The starting design is a nanobody that sits against a putative SpoIIAA family protein from Gammaproteobacteria, with CDR2 running along a target strand and reaching across to a helix. All structures and binding effects here are computed, and none has been tested by experiment.

Target: MAEAKAIRMPRRFDYSSSGDFNLAVTNALGESSHIVLDGEVLDYIDSAGIGLLVMAQKRAQSQQAKVSMINLKPAILEILQLANLQKIIDIR

Starting nanobody: QLQLVESGGGLVQAGGSMRLSCAASGTISGYTMGWHRQAPGKQRELVAKILGGFEIYDDSVKGRFTISRDNTKNTVYLQMNSLKVEDTAVYYCAATSKGSVTPDYWGQGTQVTVSS

A model of the two together, with the target as the first chain:
Amino acid sequence: MAEAKAIRMPRRFDYSSSGDFNLAVTNALGESSHIVLDGEVLDYIDSAGIGLLVMAQKRAQSQQAKVSMINLKPAILEILQLANLQKIIDIR
Amino acid sequence: QLQLVESGGGLVQAGGSMRLSCAASGTISGYTMGWHRQAPGKQRELVAKILGGFEIYDDSVKGRFTISRDNTKNTVYLQMNSLKVEDTAVYYCAATSKGSVTPDYWGQGTQVTVSS
Repeated sequence: MAEAKAIRMPRRFDYSSSGDFNLAVTNALGESSHIVLDGEVLDYIDSAGIGLLVMAQKRAQSQQAKVSMINLKPAILEILQLANLQKIIDIR
Repeated sequence: QLQLVESGGGLVQAGGSMRLSCAASGTISGYTMGWHRQAPGKQRELVAKILGGFEIYDDSVKGRFTISRDNTKNTVYLQMNSLKVEDTAVYYCAATSKGSVTPDYWGQGTQVTVSS
């Protein structure tokens, strides 16, 4: 059983994050079947950022892995819930 | 050919702190830099990796360890706080070509021993 790998999310998660985020997900999936996105410092997410999260979950699922999120600030959690991300990503 | 040299390892009491350094012989800006460790009887495993604005951590060290880098000094650091006996291992610096997940270069390692 592989231990989970945590990815510390940046303060701002938008389209400009796409290349580095996709690479971070690729690296984490190479090490574990459970990826934890840590939102402790995450203050801003837009529709591009939400799309990146959806694609990361789809990639993980295709490899029988899972993505979960922790430490989300209330405002960010609300945005993700309005987009129904809790239906596909384990938000704790 | 990039050469990596770790330093800063040693003996530390549980609960203590230690900072590892990895000096590179050339520019590190084109690499994903990381730290791996190998405990006795275990396989080498990823501890932390820094790429772009993202940091990846093994869950067992999250909140206790911090990876950072200084591109002007071609140096990568691992700040280790709240050390536990189970953190005892040889720690290796690694450099991975951008776009890859498999390290291309490894240091020779530095021993970290955490005593109770």

Numbering is sequential along each chain, without an antibody scheme. The binder's Glu55, Tyr57 and Asp59 make backbone hydrogen bonds with target Arg8, Ala6 and Ala4. Its Phe54 nestles between strand and helix, among target Ile7, Met9, Pro10, Phe13, Ser17, Asp20, Phe21 and Ala24. Binder Lys49, Leu51, Ile56 and Val101 lie against the helix, while Asp58 and Lys62 form salt bridges to target Lys5 and Asp38. Each step edits the baseline, the best nanobody so far.

## Step 1: Positions 49 and 58

With lysine 49 to tyrosine and aspartate 58 to glycine, predicted binding worsens sharply. Lys49 hydrogen-bonds to target Asn27 and Asp58 pairs with target Lys5, so two polar links are disturbed at once. The variant cannot be placed reliably, and we cannot apportion the blame.

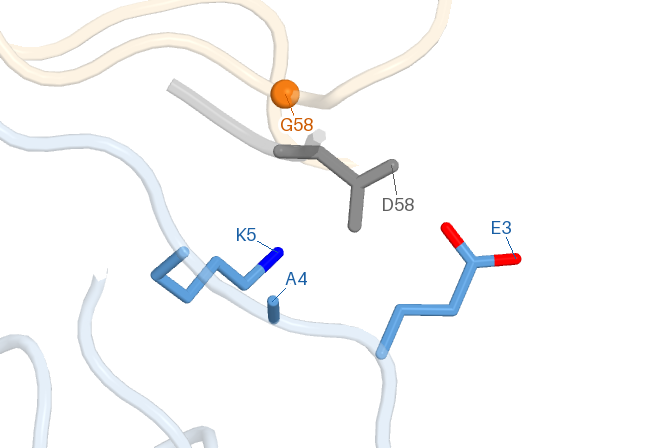
Aspartate 58 to glycine, with the old residue gray, the new one orange, and target Glu3, Ala4 and Lys5 blue. Dashes in these pictures mark polar contacts in a single prediction; the discussion ignores those that don't recur across predictions.

## Step 2: Positions 32 and 57

Think of threonine 32 to valine plus tyrosine 57 to isoleucine as a predicted downgrade. Position 32, in CDR1, loses a faint touch on target Leu23, while Ile57 keeps the backbone bond to target Ala6. Such small contact changes do not explain the loss.

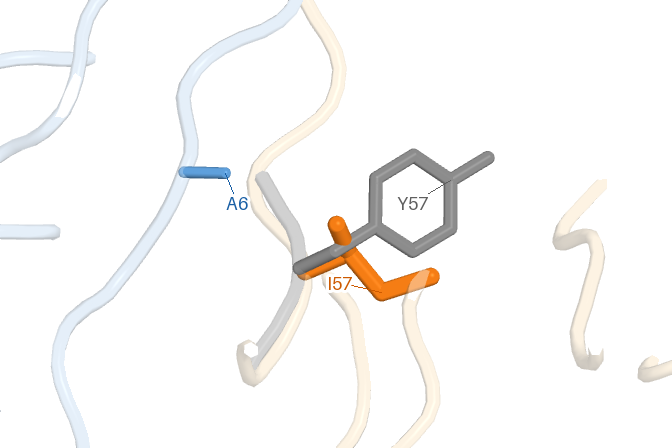
Tyrosine 57 to isoleucine, beside target Ala6.

## Step 3: Position 58

If aspartate 58 to tyrosine goes ahead, the baseline is expected to remain much the better binder. The ring rests against target Glu3 and Lys5 but cannot form the salt bridge. Trading a compact charge for aromatic bulk probably costs more than it saves in repulsion from Glu3.

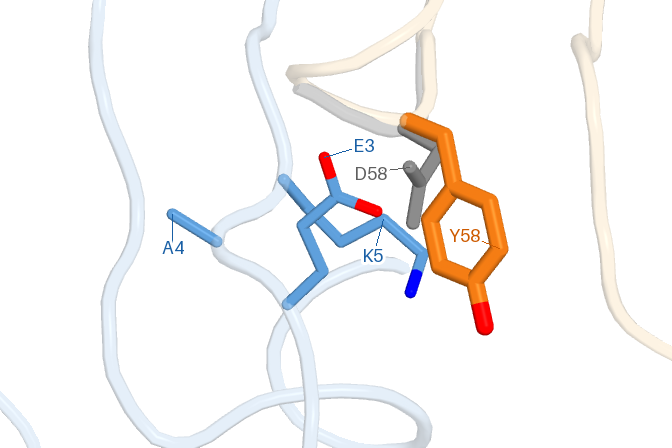
Aspartate 58 to tyrosine, with target Glu3, Ala4 and Lys5.

## Step 4: Position 54

Swapped into the baseline, phenylalanine 54 to asparagine severely impairs modelled binding. Asn54 holds no lasting contact with the target, and the nanobody sits differently. A small polar amide presumably cannot stand in for a ring that fills a largely hydrophobic pocket.

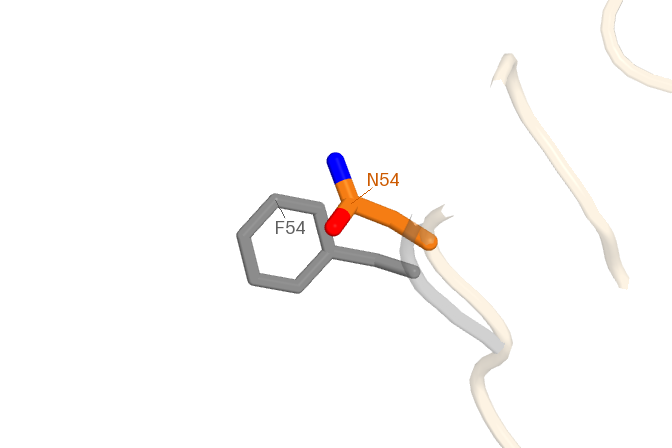
Phenylalanine 54 to asparagine, with the old binder laid onto the new pose.

## Step 5: Positions 49, 52 and 58

This variant combines lysine 49 to asparagine, glycine 52 to lysine and aspartate 58 to tryptophan, and the computed verdict is strongly destabilizing for binding. No dependable arrangement emerges. The charge partnering target Lys5 is gone, the side chain reaching target Asn27 is shorter, and a lysine replaces the glycine grazing target Asp20. Any of these could matter.

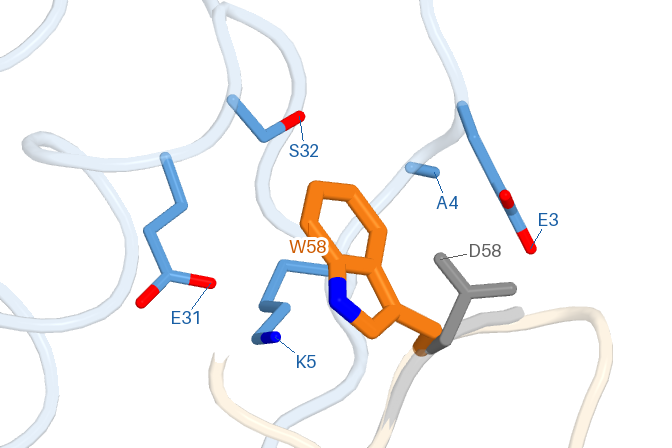
Aspartate 58 to tryptophan, with target Glu3, Ala4, Lys5, Glu31 and Ser32.

## Step 6: Positions 100 and 101

For serine 100 to arginine and valine 101 to threonine, the model expects binding to hold. Arg100 only brushes target Asn27, as serine does, and Thr101 keeps target Asn27 while losing Thr26. This part of CDR3 seems to carry little load. The starting design remains the baseline.

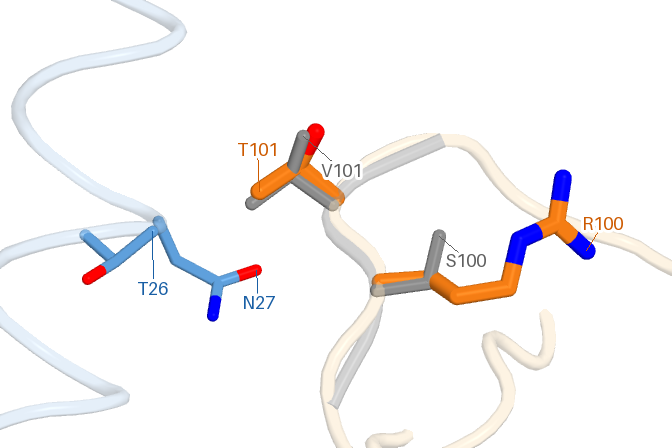
Valine 101 to threonine and serine 100 to arginine, near target Thr26 and Asn27.

## Step 7: Position 51

With leucine 51 to isoleucine, predicted binding improves. Leucine touches target Leu23 and Ala24, and isoleucine extends that patch to Asp20 and Asn27. The two are the same size, so branching nearer the backbone probably fits this helix face better. Ile51 enters the baseline.

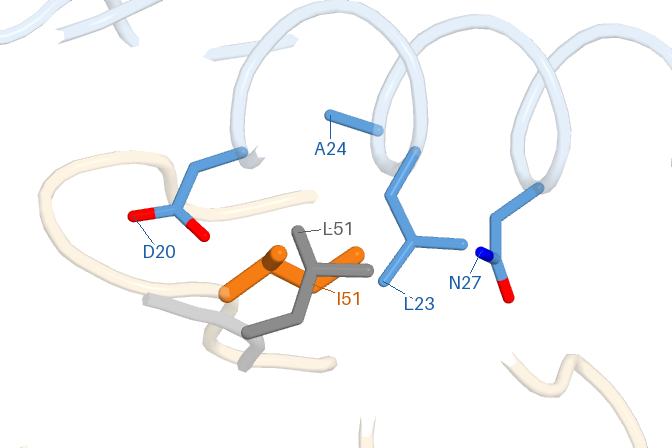
Leucine 51 to isoleucine, against target Asp20, Leu23, Ala24 and Asn27.

## Step 8: Positions 49, 57 and 100

Think of lysine 49 to asparagine, tyrosine 57 to phenylalanine and serine 100 to isoleucine together as a downgrade to modelled binding. The hydrogen bonds to target Asn27 and Ala6 survive, Ile100 grazes target Leu23, and binder Ile56 even gains contact with Asn27. The contacts offer no clear cause, and the baseline stays.

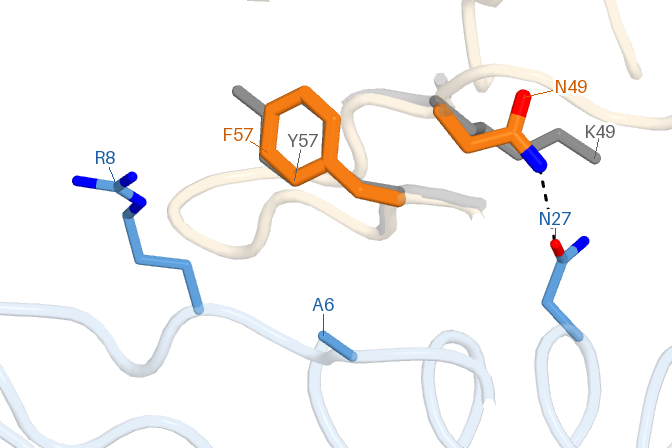
Tyrosine 57 to phenylalanine and lysine 49 to asparagine, with target Ala6, Arg8 and Asn27.

## Step 9: Positions 32 and 100

If we change threonine 32 to aspartate and serine 100 to tyrosine, the variant is predicted to roughly match the baseline. Like their predecessors, both residues only skim target Leu23, which may explain the tolerance. Binder Ile56 again picks up target Asn27. Neither edit is kept.

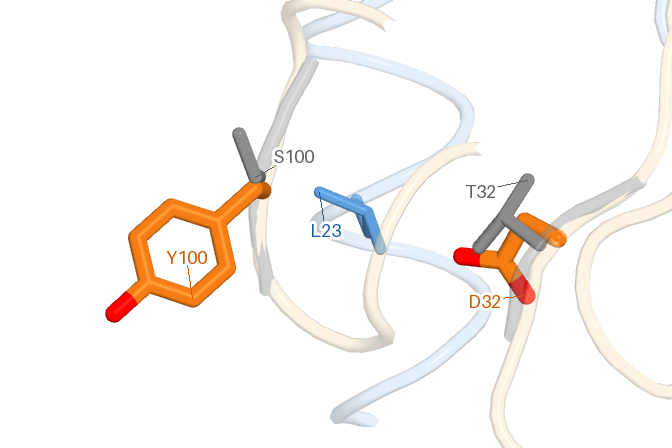
Serine 100 to tyrosine and threonine 32 to aspartate, near target Leu23.

## Step 10: Positions 32 and 51

Swapped into the baseline, threonine 32 to serine and isoleucine 51 to valine boost predicted binding. Ser32 makes no consistent contact, and Val51 keeps target Leu23 and Ala24 while giving up Asp20 and Asn27. Valine preserves the early branching, but the smaller footprint does not explain a gain. Both edits carry forward.

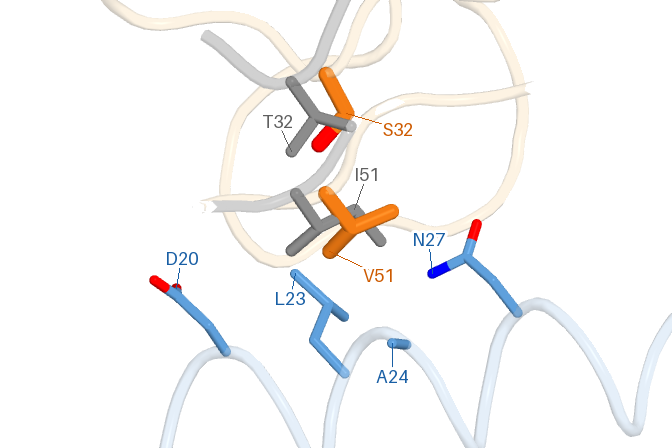
Isoleucine 51 to valine and threonine 32 to serine, with target Asp20, Leu23, Ala24 and Asn27.

## Step 11: Positions 55, 56 and 100

Here the edits are glutamate 55 to isoleucine, isoleucine 56 to arginine and serine 100 to aspartate, and the computed verdict is heavily destabilizing for binding. The model finds no convincing placement. Losing the acid beside target Arg8, or putting a long charged side chain against target Ala24, could be responsible, though neither is isolated from the more peripheral Asp100.

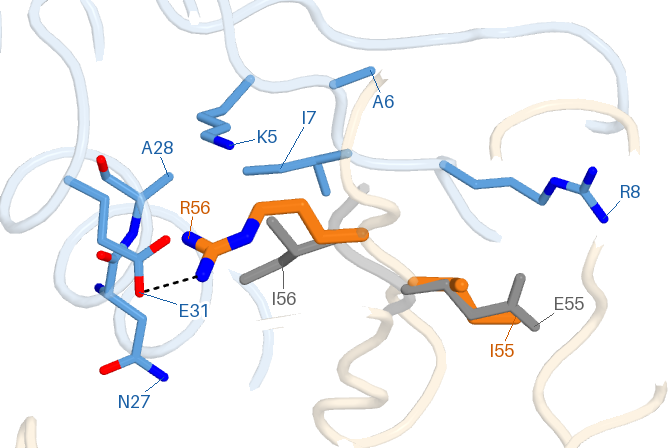
Isoleucine 56 to arginine and glutamate 55 to isoleucine, with target Lys5 through Arg8, Asn27, Ala28 and Glu31.

## Step 12: Positions 32, 51 and 97

For serine 32 to aspartate, valine 51 to isoleucine and serine 97 to lysine, the model expects binding to rise. Ile51 regains target Asp20 and Asn27, Asp32 brushes target Leu23, and position 97 still has no stable contact. Binder Ile56 and Lys62 gain packing against target Asn27 and Asp38, while a few contacts lapse, including binder Val101 with target Thr26. No single edit can take the credit, and all three join the baseline.

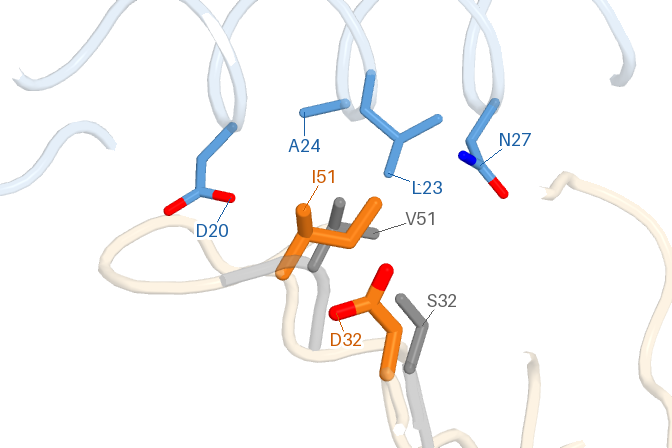
Valine 51 to isoleucine and serine 32 to aspartate, with target Asp20, Leu23, Ala24 and Asn27.

## Step 13: Positions 32, 53 and 56

With aspartate 32 to tyrosine, glycine 53 to methionine and isoleucine 56 to threonine, predicted binding worsens greatly. Tyr32 hydrogen-bonds to target Asp20 and Met53 meets target Pro10, but Thr56 leaves the target's Ala24 and Asn27 for Ile7. Binder Lys49, Phe54 and Asp58 also lose some packing, suggesting that gains at the rim cannot pay for a loosened centre.

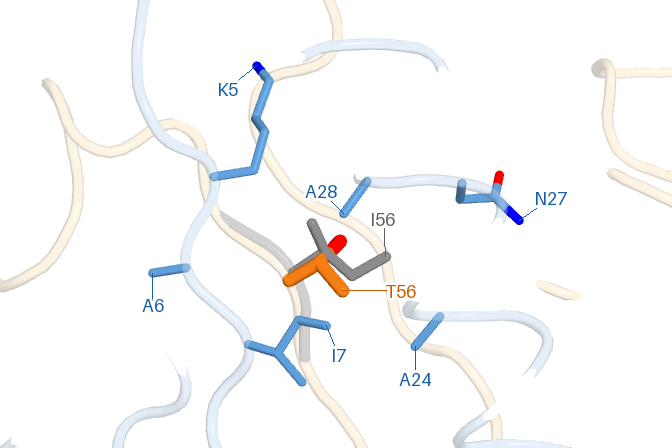
Isoleucine 56 to threonine, with target Lys5 through Ile7, Ala24, Asn27 and Ala28.

## Step 14: Positions 52, 53 and 58

Think of glycine 52 to alanine, glycine 53 to arginine and aspartate 58 to isoleucine as jointly neutral for predicted binding. Ala52 settles against target Asp20, Arg53 stays marginal, and Ile58 lies against target Glu3 and Lys5 without the salt bridge. That bridge appears dispensable here, perhaps because new packing compensates. The baseline is unchanged.

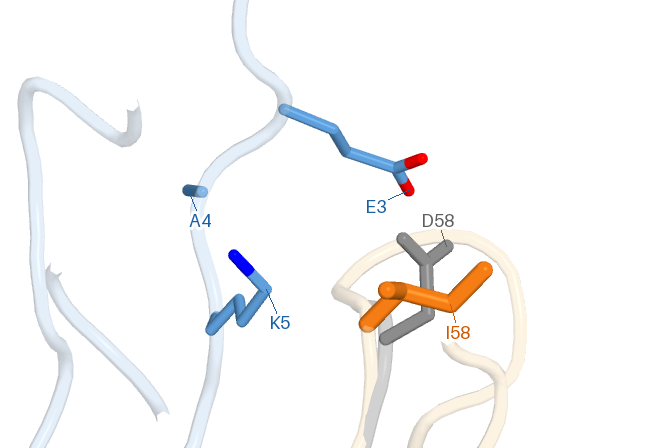
Aspartate 58 to isoleucine, with target Glu3, Ala4 and Lys5.

## Step 15: Positions 53, 54 and 100

If glycine 53 to tyrosine, phenylalanine 54 to threonine and serine 100 to tyrosine go ahead, the baseline is expected to be by far the better binder. The variant has no trustworthy pose. Gly53 and Ser100 hardly reach the target, so, given step 4, removing the Phe54 ring is the likeliest cause.

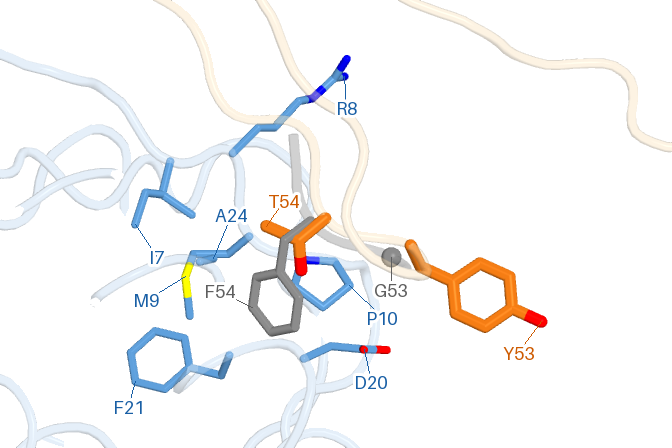
Phenylalanine 54 to threonine and glycine 53 to tyrosine, laid onto the baseline's pose beside target Ile7 through Pro10, Asp20, Phe21 and Ala24.

## Step 16: Position 58

Swapped into the current baseline, aspartate 58 to tyrosine impairs modelled binding. As in step 3, packing against target Glu3 and Lys5 replaces the salt bridge. The penalty is milder this time, possibly because binder Leu46 gains a backbone hydrogen bond to target Lys5.

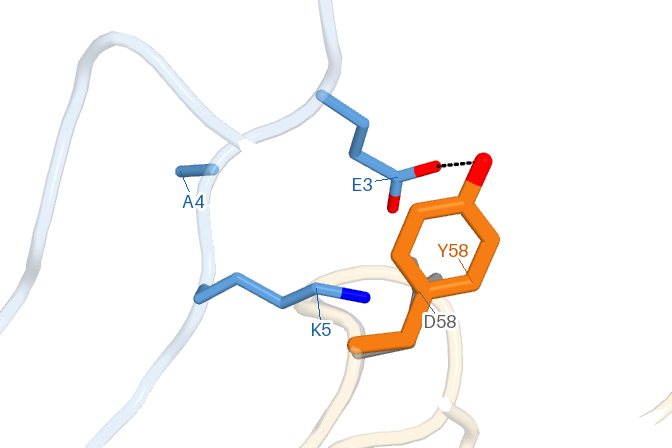
Aspartate 58 to tyrosine, beside target Glu3, Ala4 and Lys5.

## Step 17: Position 53

The edit is glycine 53 to tryptophan, and the computed verdict is neutral for binding. Trp53 leans on target Pro10, which glycine only grazes, while binder Phe54 loses target Ala24. The two effects may cancel, and the baseline keeps its glycine.

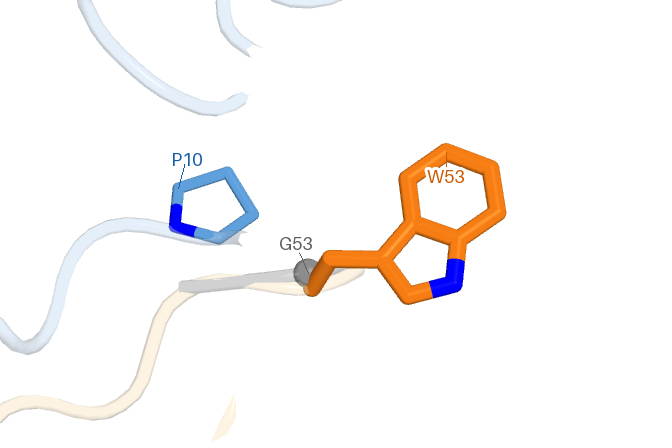
Glycine 53 to tryptophan, beside target Pro10.

## What the predictions favor

The best design comes from step 12. It differs from the start by threonine 32 to aspartate, leucine 51 to isoleucine and serine 97 to lysine, and is predicted to bind far better, with a confidently modelled interface.

Final nanobody: QLQLVESGGGLVQAGGSMRLSCAASGTISGYDMGWHRQAPGKQRELVAKIIGGFEIYDDSVKGRFTISRDNTKNTVYLQMNSLKVEDTAVYYCAATKKGSVTPDYWGQGTQVTVSS

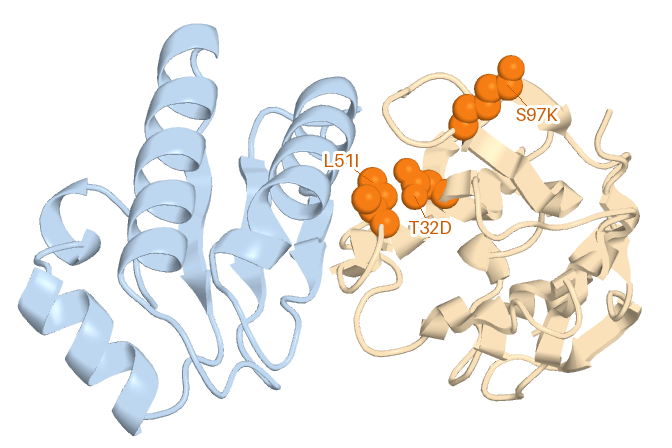
The final complex, with the target pale blue, the binder pale orange and side chains that differ from the start as orange spheres.

The predictions favor a binder that pairs its backbone with the target's N-terminal strand region through positions 55, 57 and 59, and plants Phe54 between strand and helix. Against the helix they favor a beta-branched hydrophobic residue, isoleucine or valine, at binder position 51. The best designs also retain Lys49 for target Asn27, Glu55 for target Arg8, Lys62 for target Asp38, a hydrophobic Ile56 and Tyr57, though none of these is tested alone. Aspartate is the safest choice at 58, opposite target Lys5, with isoleucine tolerated in one combination. Binder positions 32, 53 and 100 lie at the rim and allow more variety. The things to avoid are a small polar residue at 54, a bulky aromatic at 58 and, more tentatively, a polar or charged residue at 56.